User: My target is YajD, a putative HNH nuclease from Lactobacillaceae. Where does this 80-residue minibinder sit on it?

Target: MSYHSKHRQQVHECGEPLCHAIVPISERYCAKHQSQHEAEWQAKKDAYHKSKLARAIKAQQAKQYDQTERDPESVAFYHSKQWQAVRDYVYARDLATCQSCGNVVQDRKIIDHIIPRRLCSPQEALDSANLWTLCYRCHYRKTKLEQIISQQPSGDNKLKHLGKKWWTKVLKEKKQ

Starting binder: QSDNARYNELSALFREEMEEMKEEYEEAKRRAREDSGEGMSEDEIIDFIEEAADELMEKHGLDEDDKPIILIPLMFHFDI

Predicted starting complex, target first:
């Protein structure tokens, strides 16, 4: 028979509704409900971690949108009826499918300028031959590689001459 | 490591090899011009660069994730 203290530890009922289990005052829940709440907490943390990638993607999209929106000429271009018409045409032409990797474009219509818009004449910026549908991943990779190329001597001139064939090869994922 | 830092690292690593590969590219261009009068097609040029990138990757134990960044210095070095 183990020794018992004259001063018992204070206890209360488990904090879960309709549970009558007795626990030390320092514990909010009984073992069963503590395990349940820890599992729920872990599931929330896991969902948050999984959504962190989705939020990073959305934050990058918002940065691109903010850059476009803050430049009045870019805002006018992307809100123009002419752009919206050619964007919708290209999206349908491409069957809502990324022209680089073949995945369906699920979130929003991402219509990429093969030659970046900042380097295009007004005619080239609306020319469907200079436009293709990309998924977010391929568009993100193309944007990053454009930045590398642009920082090199004569890089913008190179960008003006890189077509779909080159970009498709460069953006293609490894053979599985 | 940033994409620009990786670009600079790989460009420096391959510098002498890219010079040798440029000589091979220029020879291929001459042969194509002699054979057809038109030189290398866009498809032939892209295939040459892609094969050069694959060779550099194999020699240096690099993986496919580096391939897009490797293609860029080859493009500039070959003046494509």

Model: The site is a mostly helical surface near the target's C-terminus, where hydrophobic L145, I148, I149, L162, W166 and V170 lie beside K158, K165 and K169. Binder helix 3 covers much of the hydrophobic patch, helix 1 meets its I148 edge, and helix 2 offers carboxylates to K165 and K169. All structures and outcomes here are computed predictions, not laboratory measurements.

User: How does the first step, E42L/I46L/D47Y/L71R, fare?

Model: It is predicted to bind worse, so the start remains the current lead. The variant cannot be placed reliably. Losing binder D47's salt bridge to target K169 may hurt, as may putting a charge where L71 meets target V170.

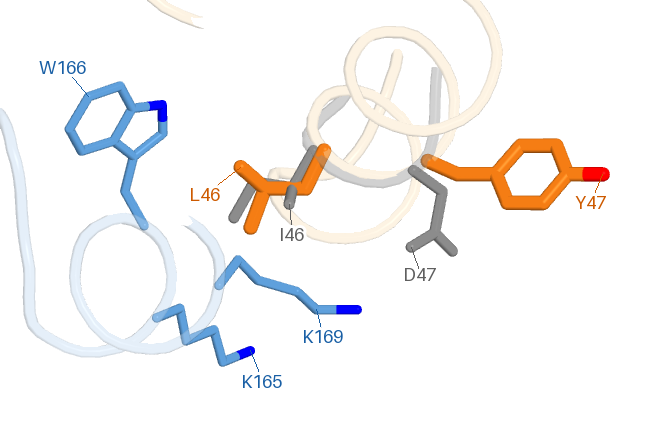
I46L/D47Y overlaid on the earlier pose near target K165, W166 and K169, with old side chains gray, new ones orange and target residues blue. Each close-up shows one of several predicted models, with close polar atoms joined by dashes; the description keeps to bonds found in a majority of the models.

User: What about Y7L/E42A/E50M?

Model: The calculation disfavors it, and its pose is uncertain. It removes the binder's ring against target I148 and Q152, a contact with K165 and a salt bridge to K169. Any of these could matter.

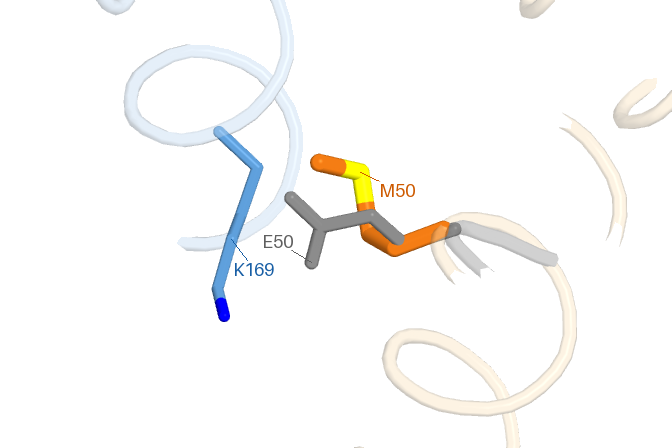
E50M overlaid on the earlier pose beside target K169.

User: And E42H/I46R/M75R/F76M?

Model: This is inferior by the score, again without a dependable pose. Binder M75 normally rests against target I149, L162 and W166, probably a poor home for arginine. R46 might also repel the target's lysines.

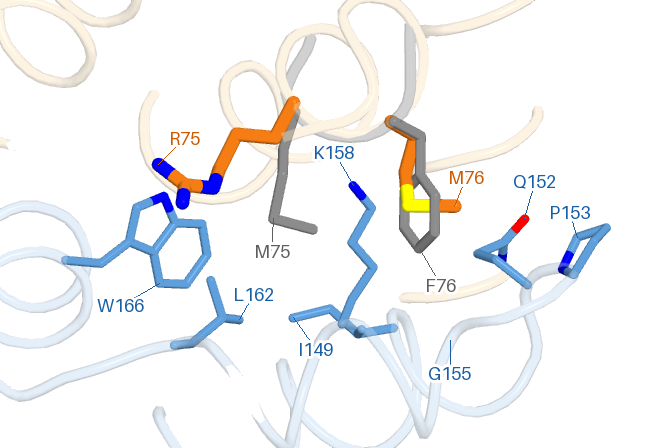
M75R/F76M overlaid on the earlier pose, with target I149, K158, L162 and W166.

User: What does E44A do?

Model: It is predicted to bind better and becomes the current lead. Neither side chain at this helix 2 position steadily touches the target, and binder P68 loses contact with target V170, so the contacts don't explain the gain.

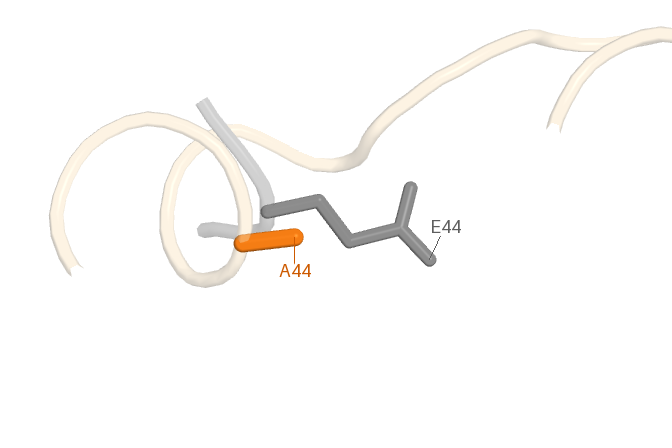
E44A, with no target residue close enough to draw.

User: Does Q1M/D3A/E51S change things?

Model: It scores about the same and is not kept. In helix 1, A3 retains contact with target I148 but loses the salt bridge D3 makes to target K144 in the current lead, suggesting that bridge is dispensable. Binder positions 1 and 51 make no lasting contact.

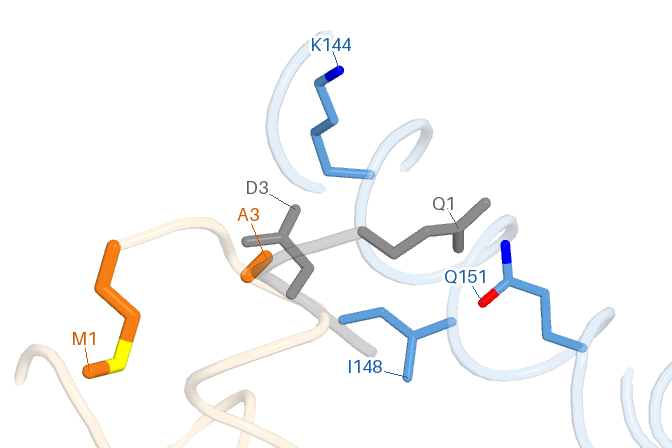
Q1M/D3A with target K144, I148 and Q151.

User: How about E34A?

Model: The calculation favors it, and it joins the current lead. This helix 1 position has no consistent target contact before or after, leaving the cause unclear.

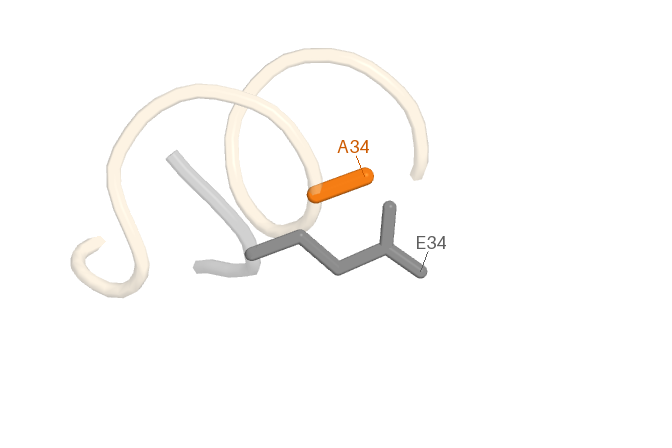
E34A, with no target residue within drawing range.

User: And D43M?

Model: Predicted binding is essentially unchanged, so D43 stays. Its salt bridge from helix 2 to target K165 becomes a packing contact. Methionine lying along the lysine's hydrocarbon stem may compensate for the lost charge pair.

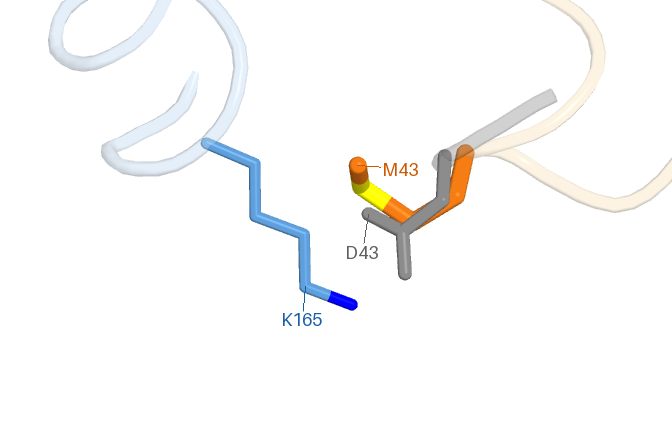
D43M beside target K165.

User: What happens with R33A/D47E/E50S?

Model: It ties with the current lead and is set aside. Binder E47 preserves the salt bridge to target K169, while position 50 only grazes that lysine as either glutamate or serine. Binder position 33 has no steady partner.

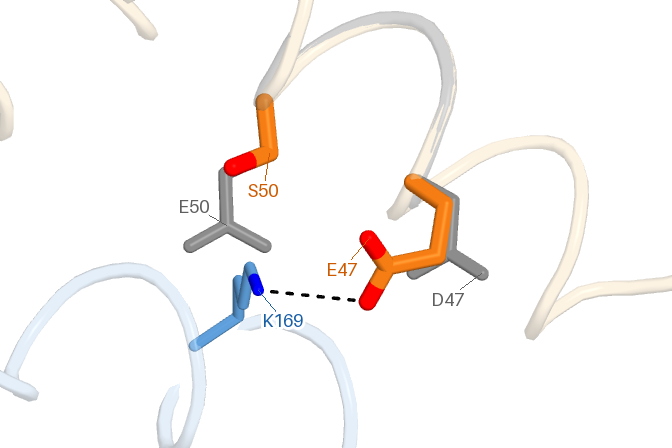
D47E/E50S beside target K169.

User: What about N4L/D63S/L71M?

Model: It is far superior by the score and becomes the current lead. In helix 1, position 4 trades a hydrogen bond to target Q151 for hydrophobic contact with I148, which binder D3 and I72 stop touching. M71 keeps leucine's contact with target V170, loop residue 63 stays off the interface, and binder E50 settles against target K169. Better nonpolar packing is plausible, but no single mutation can take the credit.

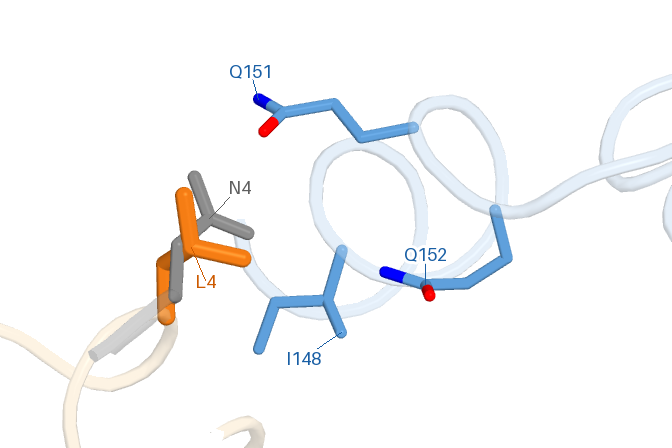
N4L near target I148, Q151 and Q152, with the old binder overlaid on the new pose.

User: How does E50H fare?

Model: It is predicted to bind far worse and is dropped. In the current lead, E50 both lies against target K169 and forms a salt bridge with it, whereas histidine hardly reaches it. Binder L4 also loses target I148, and D43 its packing against target K165. The charge pair appears important once established, which could explain why replacing a loosely engaged E50 is tolerated in the earlier serine variant.

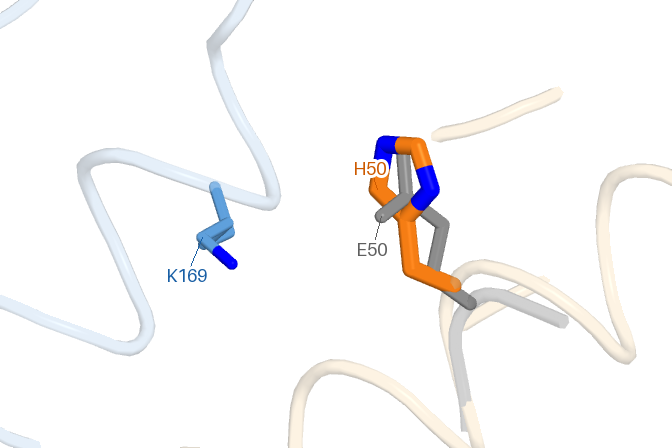
E50H beside target K169.

User: And L4M/Y7F/D54Y/F76Y?

Model: By the model, it is less likely to bind, so the current lead stands. Binder M4 and F7 keep the old partners, and Y54 reaches target K175. In helix 3, Y76 gains a hydrogen bond to the target's P153 backbone but loses I149 and G155. Its hydroxyl may pull the ring off the hydrophobic patch, though this step doesn't isolate that.

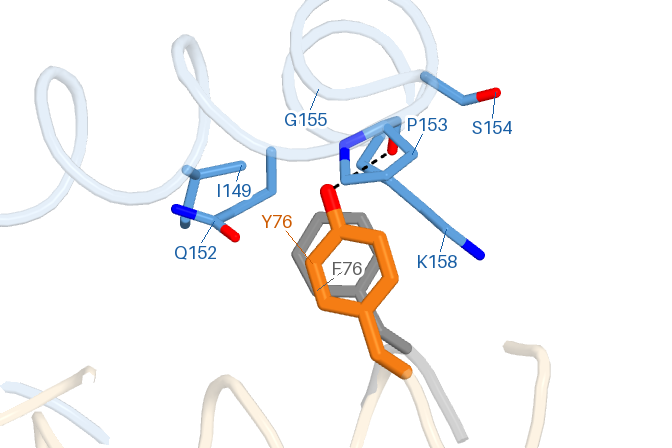
F76Y among target I149, Q152, P153, G155 and K158.

User: What does E9I/A12F/I80D do?

Model: It is disfavored by the calculation and discarded. In the current lead, helix 1 reaches a second target patch: E9 hydrogen-bonds to its Y48 and H49, and A12 touches Y48. Those contacts vanish, along with binder I80's backbone hydrogen bond to target K158 and M75's contact with target I149. The losses cannot be weighed separately.

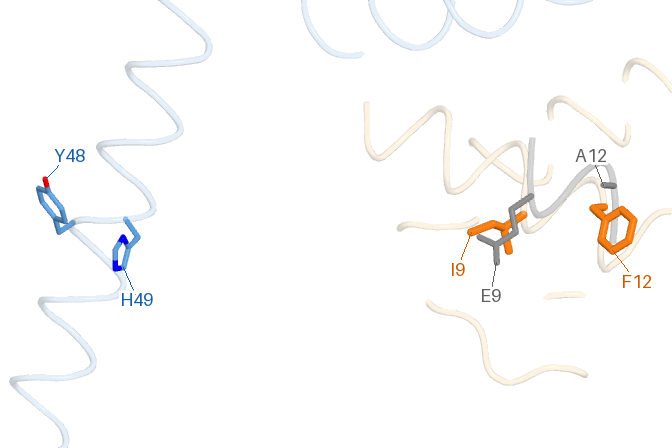
E9I/A12F with target Y48 and H49.

User: How about H77E?

Model: The score is about level, and H77 stays. Although it lies in helix 3, neither residue engages the target steadily, which may be why the added charge matters little.

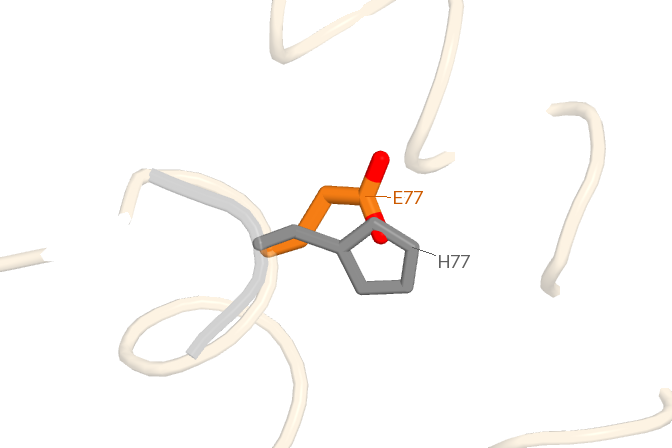
H77E, with no target residue near enough to show.

User: And D3S/L13K/M57I/I80V?

Model: It is more likely to bind, by the model, and becomes the current lead. Binder V80 keeps the backbone hydrogen bond to target K158, and position 57 remains out of contact. S3 gives up the salt bridge to target K144, while K13 loses leucine's contacts with target W41 and K45. These changes don't account for the improvement.

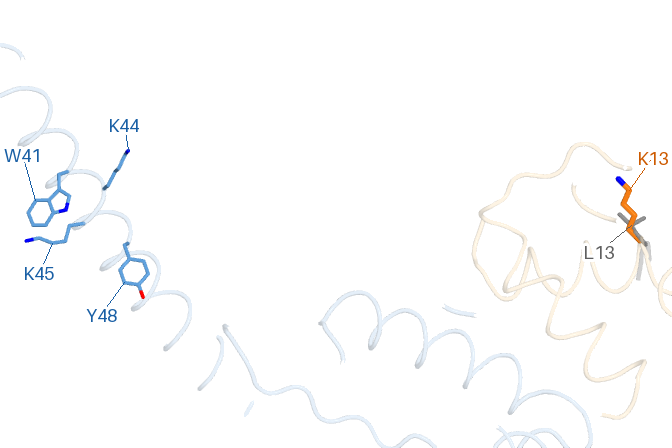
L13K with target W41, K44, K45 and Y48.

User: What happens with E50A/M75I/F76L?

Model: It is inferior by the score and is not kept. Binder A50 still touches target K169 but cannot pair with its charge. I75 and L76 both lose target I149, L76 also loses G155, and binder M71 parts from target W166. The shorter helix 3 side chains probably fill the patch less well, though the missing salt bridge could explain the decline too.

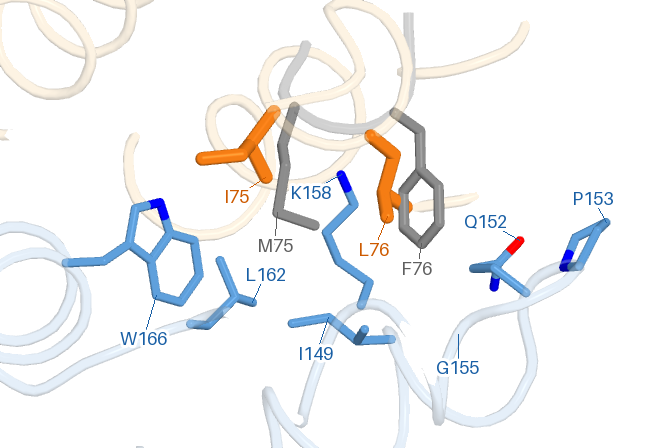
M75I/F76L among target I149, Q152, K158, L162 and W166.

User: Which design is best overall?

Model: The one carrying D3S/N4L/L13K/E34A/E44A/M57I/D63S/L71M/I80V. It is predicted to bind far better than the start, with a confidently modelled interface.

Final binder: QSSLARYNELSAKFREEMEEMKEEYEEAKRRARADSGEGMSEDAIIDFIEEAADELIEKHGLSEDDKPIIMIPLMFHFDV

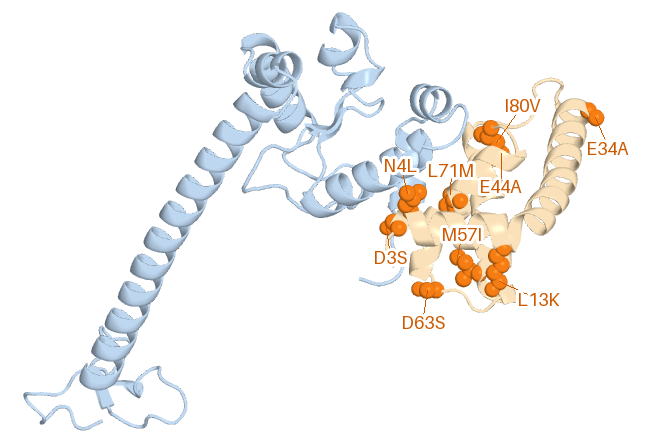
The final complex, with the target pale blue, the binder pale orange and side chains that differ from the start as orange spheres.

User: So what does this target want from a binder?

Model: The predictions favor a hydrophobic helix 3 face, with binder P68, M71, I72, M75 and F76 covering target L145, I149, L162, W166 and V170. Flexible methionine at 75 and phenylalanine at 76 appear preferred, although their replacements all come with other mutations. On helix 1, nonpolar L4 and aromatic Y7 cover target I148.

Around that core, they favor carboxylates facing lysines: binder E50 most clearly, plus aspartate or glutamate at 47, against target K169. Binder position 43 accepts aspartate or methionine against target K165. Binder D79 and the backbone at 80, with valine or isoleucine there, hold target K158.

They argue against histidine at binder position 50 and, more tentatively, against arginine on the hydrophobic face, shorter side chains at 75 and 76, tyrosine at 76 and aspartate at 80.